# Substitutions in a minibinder against a Mucilaginibacter DUF4412 protein

The target was a DUF4412 domain-containing protein from Mucilaginibacter.

Target sequence: MKHLFNLLMLLTATLACQAQKFKPALHLTKGNTYDMITSTSSAIQQTMNGQVNNINIAINGTTSFKVLNADDSLYYMEVNYKSLGMKMQMAGSNANFDSNKSDSTDIMSSILKGLVNKPFTAIITKSGKIKSVENAEKMISSVLDGFPQIQGAQKEQVKTQFLKSFGSEAIKTSLEMSTAVFPEKAVAKNEKWTIVNNIETTMTAKVSTVYQLTDVSPTSYIIHGDGAIVTDNATGYKQISGMPMQYNMKGTSTADIKADKVTGWITEAKIKQQISGTVNIKDNPQVPGGASFPMTVTNETITTDK

Starting binder sequence: MILALAMFVIQPYNMKKADKLADKRLKKAVKAFKDGKDDDKEKLKKLKKDLKEFRKRTENMWDLLK

In silico complex, binder last:
Amino acid sequence: MKHLFNLLMLLTATLACQAQKFKPALHLTKGNTYDMITSTSSAIQQTMNGQVNNINIAINGTTSFKVLNADDSLYYMEVNYKSLGMKMQMAGSNANFDSNKSDSTDIMSSILKGLVNKPFTAIITKSGKIKSVENAEKMISSVLDGFPQIQGAQKEQVKTQFLKSFGSEAIKTSLEMSTAVFPEKAVAKNEKWTIVNNIETTMTAKVSTVYQLTDVSPTSYIIHGDGAIVTDNATGYKQISGMPMQYNMKGTSTADIKADKVTGWITEAKIKQQISGTVNIKDNPQVPGGASFPMTVTNETITTDK
Amino acid sequence: MILALAMFVIQPYNMKKADKLADKRLKKAVKAFKDGKDDDKEKLKKLKKDLKEFRKRTENMWDLLK
């Protein structure tokens, strides 16, 4: 009698725990602005003829998202890069670039200056997926006009390559990696969901992340993600920068995310990535015999809202 | 944005490494010709032309890293 009673109480508690569901999602207010403050460090190692070269890149920035409008399924957001900075260390030299630097001879800082305070529109779902990026023409024009030393046909060539790196599709892909973290349906604590992001920029890659709702606090959803990163090489070599190239890379990632329980806005995130492989150039007239550059990339990204 | 900036920097660097490799191969081909080990003048002429055109396409991207 007592053992059966204890077993029933244990079974009831187990069922009640699994029945409670949560749906982490964006619940943003029209007219409000939400900030994303990001710091990324990348340690890149490349090997050529047995010689190892190290490149360290640190990128920081503040991005604001203002809710211009909302309907039942979508947010129409004004996205504005407020500040951008980059530090590079390679071959025994250091460089610092900043969007606030007033030095026309500093080409990279001029590029960063052209990117900031040129708002564009992103259309975002409640789960954080990006449907489209629109109205980015002023930002792109401003950056390209910052290259006064590039003229004529060379300017159009650089413009074309820049648009592949910073055009609407590339911006969409980059934002979506930061925002598309929520499940499409309600989940119990410790339940998992998978999000696949397809990157269509300089390289084609698939990022498959298994997210888990690991905890629910009074103020936050706590989400952990384990991901796999693989380049898509089904079509072989692609024309990248006028060359038949292939990024043949694979890696893993972890994500630790805290999202506000009321708004769904990410208040804190740490993402770590380890990626390795080769950058391959097919035999072609410009690089006879082709080339292969083994490469590893170790990334850490920290995001806050304040 | 962070990914796009990183790729915008890494891609020109990879092209710079490819240029250095092509230049090394050209220098080796020129030496072989001078030493009488290879007398294919059309091969050498084509290598020089191809390297010149590659450098022309990538010329302004190196300046981003200064």

All structures and binding effects described here were computed, not measured.

## Trial 1: tyrosine 13 to isoleucine, alanine 18 to asparagine

In the binder's first helix, Tyr13 lay against target Gln46, Ile55 and Met90, while Ala18 grazed target Ile281, Val287 and Phe293. Following these substitutions, the complex was predicted to be less stable than with the starting design. The variant could not be placed reliably, and neither substitution could be blamed alone.

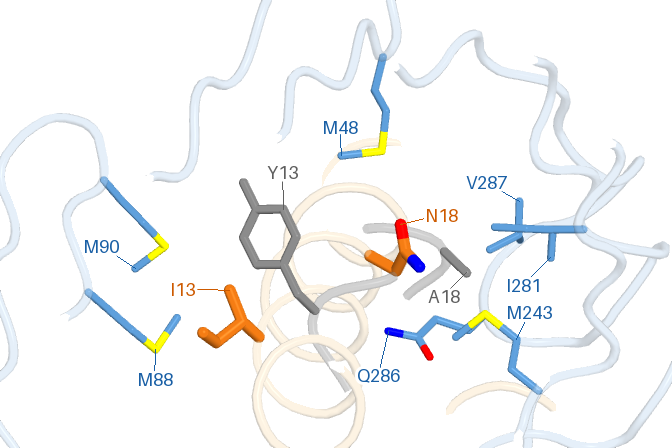
Tyrosine 13 to isoleucine and alanine 18 to asparagine, with old side chains gray, new ones orange, and target residues including Met90 and Ile281 blue. These views use one predicted model apiece and draw its polar contacts as dashes; the text counts only contacts that most of the models share.

## Trial 2: alanine 18 to proline, aspartate 50 to glutamate

Binder Ala18 sat near target Val287, and Asp50, in the binder's second helix, touched target Pro285. The pair was predicted to be unfavorable for binding. The new contacts were uncertain, though proline may have disturbed the first helix.

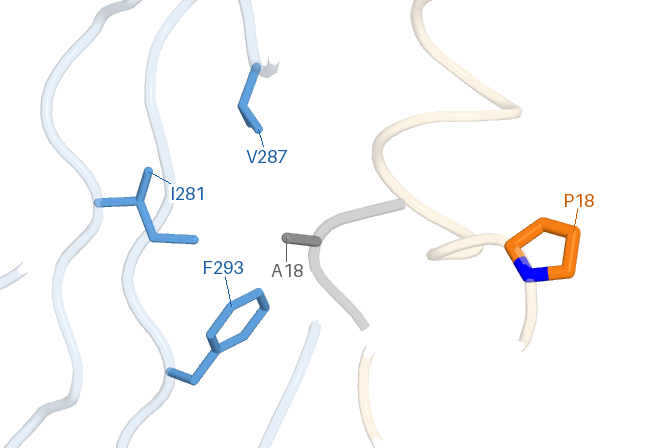
Alanine 18 to proline, laid onto the earlier pose beside target Ile281, Val287 and Phe293.

## Trial 3: alanine 4 to phenylalanine

Early in the first helix, binder Ala4 rested on target Phe166. Predicted affinity following the substitution turned out lower. No dependable pose emerged, but the ring may have been too bulky here.

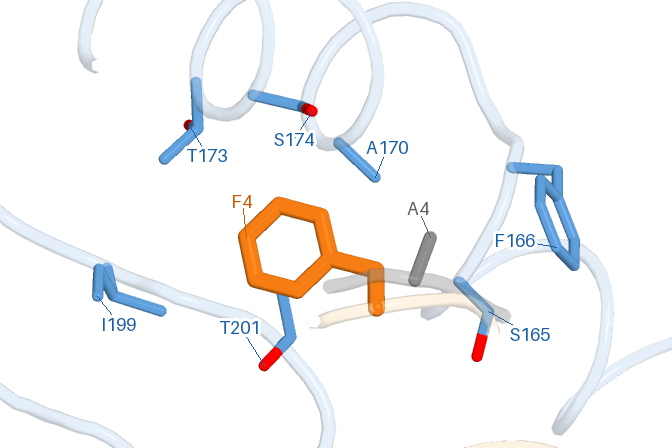
Alanine 4 to phenylalanine, with target Ser165, Phe166 and Ser174.

## Trial 4: glutamine 11 to tryptophan

Binder Gln11 hydrogen-bonded to target Ser241 and Tyr247 and touched Thr202, Ile240 and Met245. Upon substitution, the complex was predicted to form less readily. Its geometry was uncertain, but tryptophan probably could not replace an amide that both donates and accepts hydrogen bonds.

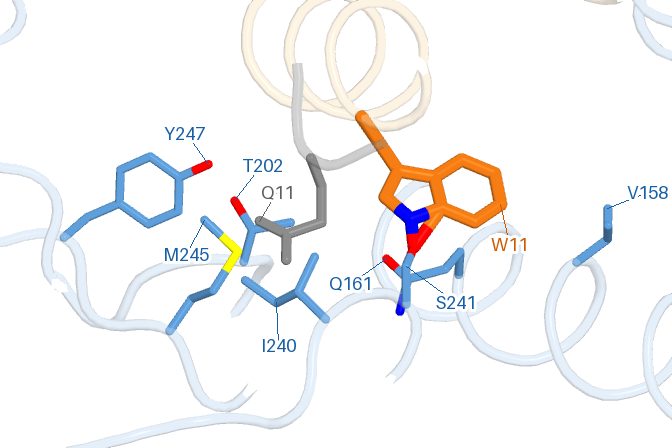
Glutamine 11 to tryptophan, with target Ser241, Met245 and Tyr247.

## Trial 5: alanine 18 to methionine

Binder Ala18 only brushed target Ile281, Val287 and Phe293. In a word, the predicted effect was neutral. Without a trustworthy pose, it was unclear whether methionine reached these hydrophobic neighbors.

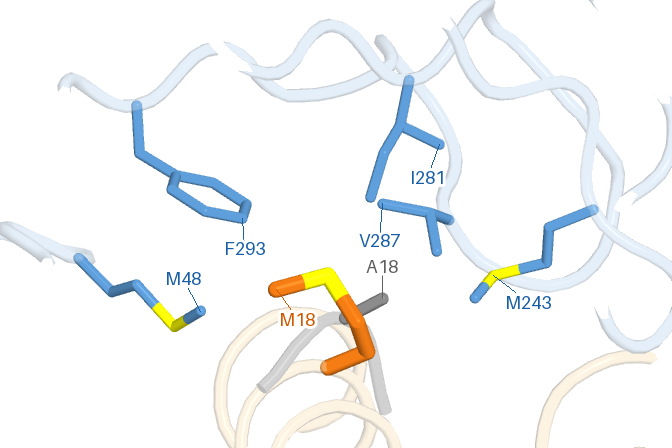
Alanine 18 to methionine, with target Ile281, Val287 and Phe293.

## Trial 6: alanine 4 to isoleucine, glutamine 11 to asparagine, glutamate 59 to methionine, leucine 65 to arginine

Binder Ala4 touched target Phe166, Gln11 bonded to target Ser241 and Tyr247, Glu59 skimmed target Gln154, and Leu65 met target Met88. Following these substitutions, the modelled complex was less stable, so the starting design remained the running best. Contacts could not be assigned, although the shorter amide at 11 or the charge at 65 might have contributed.

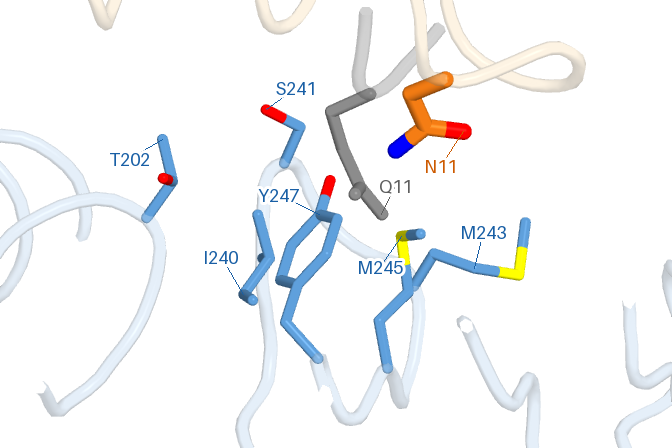
Glutamine 11 to asparagine, with target Ser241 and Tyr247.

## Trial 7: phenylalanine 8 to methionine

Binder Phe8, in the first helix, pressed against target Phe162, Ser165 and Phe166. The substitution was predicted to be favorable for binding and entered the running best.

Met8 kept target Phe166 and reached Met108 and Ile111. Binder Val9 gained target Ile57, although binder Asn60 lost its hydrogen bond to target Gln154. A flexible chain probably suited this hydrophobic patch better than a rigid ring.

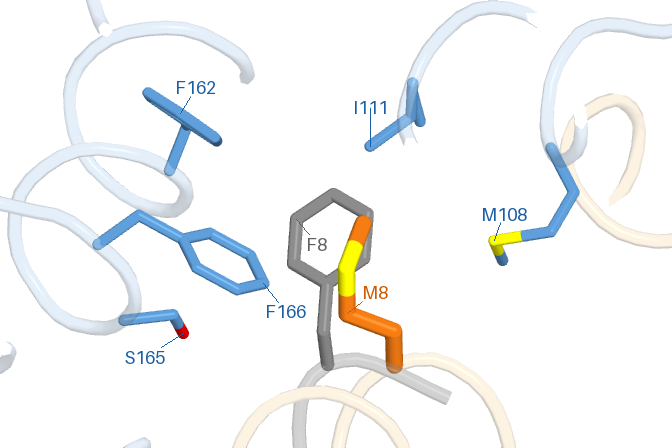
Phenylalanine 8 to methionine, with target Met108, Ile111 and Phe166.

## Trial 8: lysine 17 to glutamine, leucine 64 to isoleucine

Binder Lys17 lay along target Met48 and Phe293, and Leu64, late in the second helix, touched target Ile107. Predicted affinity turned out much higher, and both substitutions were carried forward.

Gln17 kept the same partners, Ile64 added target Met108 and Ile150, and binder Lys20 gained target Met48. Removing a charge beside hydrophobic residues may have helped, but neither substitution was tested alone.

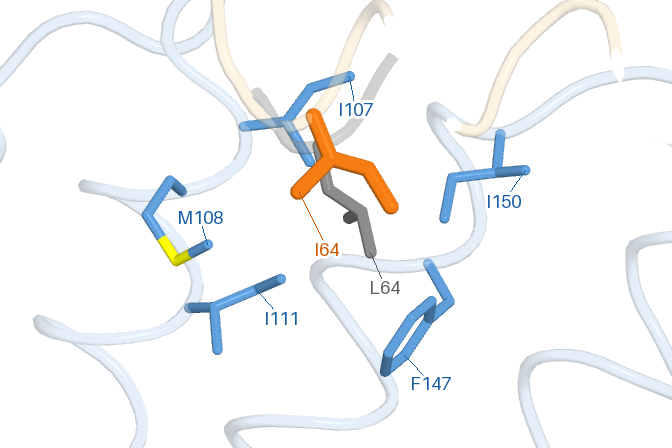
Leucine 64 to isoleucine, with target Ile107, Met108 and Ile150.

## Trial 9: leucine 21 to glutamine

Binder Leu21, in the first helix, covered Ala291 in a target loop. Upon substitution, the complex was predicted to form far less readily. No reliable pose was available, but a polar amide plausibly made a poor replacement in this nonpolar contact.

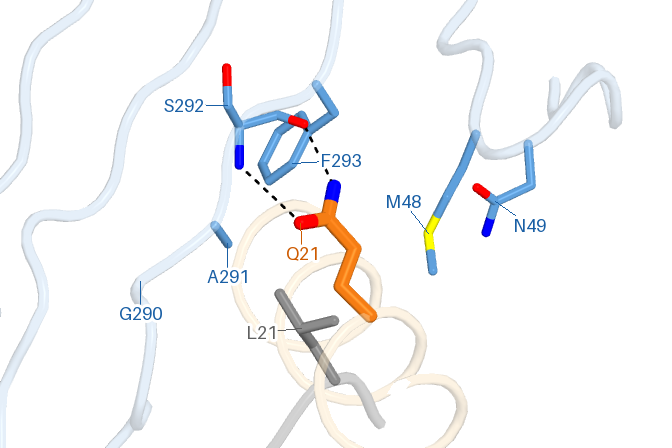
Leucine 21 to glutamine, with target Met48, Ala291 and Phe293.

## Trial 10: valine 9 to leucine, lysine 20 to valine, arginine 57 to histidine, isoleucine 64 to tyrosine

Binder Val9 touched target Ile57, Met86 and Met88, and Lys20 met target Met48. Binder Arg57 grazed target Gln154, Gln157 and Gln286, while Ile64 contacted target Ile107, Met108 and Ile150. In short, predicted binding was far worse.

Leu9 added target Phe97, but Val20 lost target Met48 and His57 only skimmed target Gln154. Tyr64 lost target Ile150 and formed a backbone hydrogen bond with Met108. Binder Gln11 lost its bond to target Ser241, suggesting that the disturbance spread beyond the substituted sites.

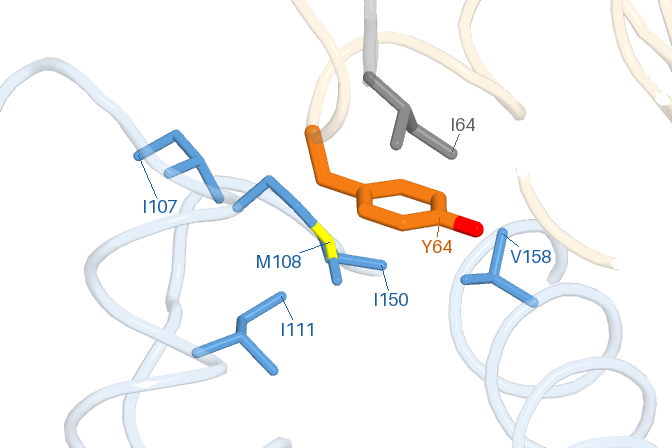
Isoleucine 64 to tyrosine, with target Ile107, Met108 and Ile150.

## Trial 11: alanine 4 to glutamate, phenylalanine 54 to leucine, isoleucine 64 to serine, leucine 65 to phenylalanine

Binder Ala4 touched target Ser165 and Phe166, and Phe54 met target Met243 and Gln286. Binder Ile64 lay against target Ile107, Met108 and Ile150, and Leu65 against target Met88. Following the substitutions, the modelled complex was about equally stable, and none was kept.

Glu4 added target Thr201, and Phe65 added target Phe97 and Met108. Leu54 retained only target Gln286, and Ser64 only target Ile107. Gains and losses may have cancelled.

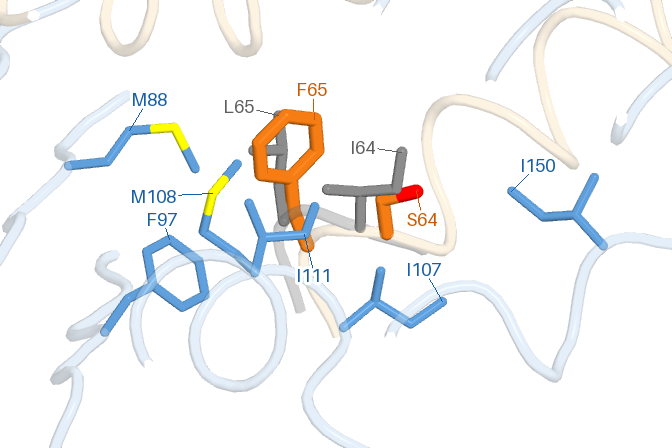
Isoleucine 64 to serine and leucine 65 to phenylalanine, with target Phe97, Ile107 and Met108.

## Trial 12: alanine 6 to leucine, tyrosine 13 to lysine, aspartate 50 to asparagine, isoleucine 64 to leucine

Binder Ala6 brushed target Ile57 and Ile59, while Tyr13 contacted target Gln46, Ile55 and Met90 and hydrogen-bonded to Asn53. Binder Asp50 touched target Pro285, and Ile64 the patch around target Ile107. The set was predicted to be strongly unfavorable for binding.

Leu6 settled against both target isoleucines and Asn50 bonded to the target Pro285 backbone. However, Lys13 kept only target Ile55, Leu64 made just glancing contacts, and binder Gln11 lost target Ser241 and Met245. Losing tyrosine's broad surface was one plausible cause.

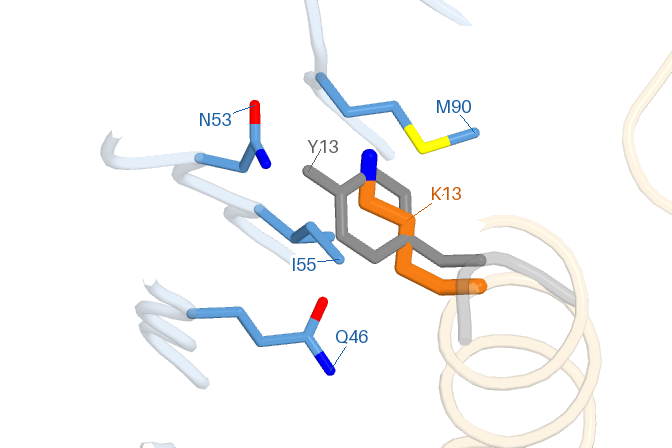
Tyrosine 13 to lysine, with target Gln46, Asn53, Ile55 and Met90.

## Trial 13: leucine 3 to glutamate, phenylalanine 54 to leucine, isoleucine 64 to leucine, lysine 66 to glutamine

Binder Leu3 touched target Ile199, Phe54 met target Met243 and Gln286, and Ile64 contacted target Ile107, Met108 and Ile150. The binder's terminal Lys66 grazed target Phe97 and Asp106. Predicted affinity turned out much higher, and all four substitutions entered the running best.

Glu3 hydrogen-bonded to target Ser174, and Leu54 kept both partners. The restored Leu64 held only target Ile107, while Gln66 skimmed target Ser93 and Phe97. Binder Gln17 gained a hydrogen bond to target Gln46. The new polar contacts may have driven the gain, although no substitution was isolated.

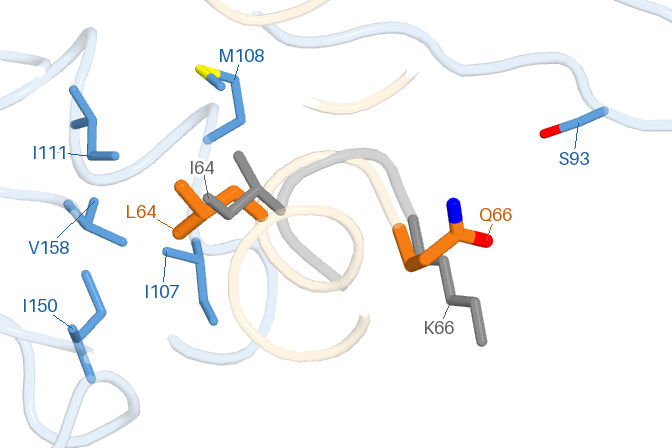
Isoleucine 64 to leucine and lysine 66 to glutamine, with target Ser93, Ile107 and Met108.

## Trial 14: glutamate 3 to phenylalanine, alanine 4 to glutamate

Binder Glu3 bonded to target Ser174, and Ala4 rested on target Ser165 and Phe166. Upon substitution, the complex was predicted to form about as readily, leaving the running best unchanged. Phe3 met target Met203, while Glu4 took over the bond to target Ser174, perhaps compensating for its loss at position 3.

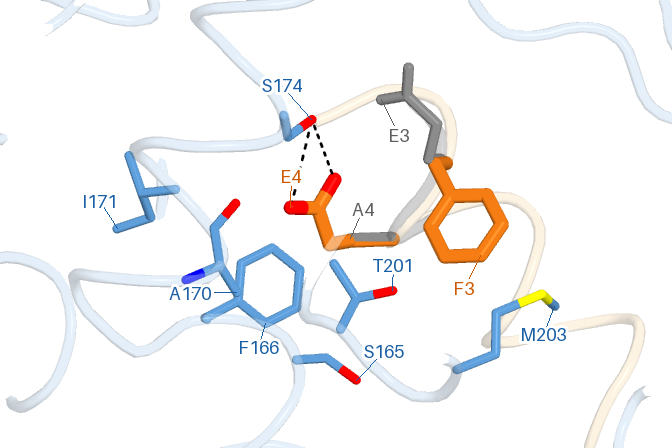
Glutamate 3 to phenylalanine and alanine 4 to glutamate, with target Phe166, Ser174 and Met203.

## Trial 15: alanine 4 to glutamate

Binder Ala4 again started against target Ser165 and Phe166, but this time binder Glu3 stayed. Put briefly, predicted binding was far worse.

Glu4 kept those contacts and bonded to target Ser174. Although binder Arg57 gained hydrogen bonds, binder Met1, Ile10 and Gln11 lost target Leu115, Met295 and Ser241, respectively. Since Glu4 was tolerated in combinations with a hydrophobic residue at 3, adjacent glutamates may have repelled each other and shifted the helix.

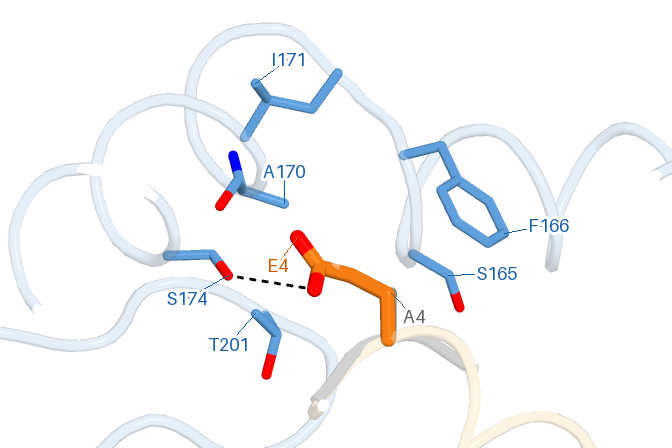
Alanine 4 to glutamate, with target Ser165, Phe166 and Ser174.

## The final design and the target's preferences

The best design came from trial 13 and was predicted to bind far better than the start. It carried leucine 3 to glutamate, phenylalanine 8 to methionine, lysine 17 to glutamine, phenylalanine 54 to leucine and lysine 66 to glutamine.

Final binder sequence: MIEALAMMVIQPYNMKQADKLADKRLKKAVKAFKDGKDDDKEKLKKLKKDLKELRKRTENMWDLLQ

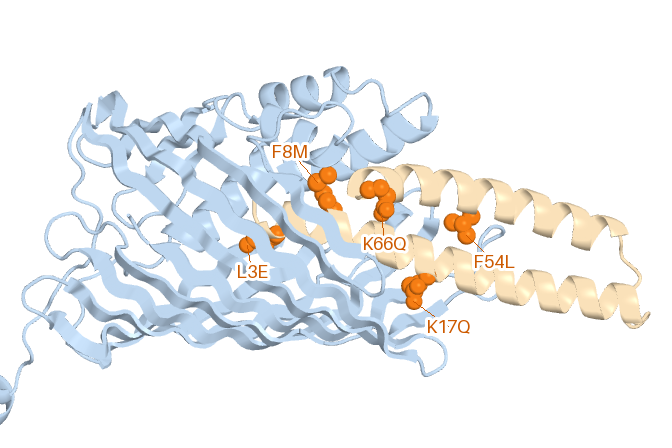
The final complex, with the target pale blue, the binder pale orange and side chains that differ from the start as orange spheres.

The predictions favored a binder whose first helix carried most of the interface, with hydrophobic side chains at 2, 5, 7, 9, 10 and 21. Single substitutions supported small Ala4, flexible Met8, hydrogen-bonding Gln11 and nonpolar Leu21. Evidence for acidic Glu3, aromatic Tyr13, neutral Gln17 and the second helix's leucines at 54, 64 and 65 came only from combinations.

The predictions disfavored a bulky ring at 4 or 11, glutamine at 21, and glutamates at both 3 and 4. They also favored preserving existing contacts over simply adding new ones: every large predicted loss with a reliable pose lacked the hydrogen bond between binder Gln11 and target Ser241.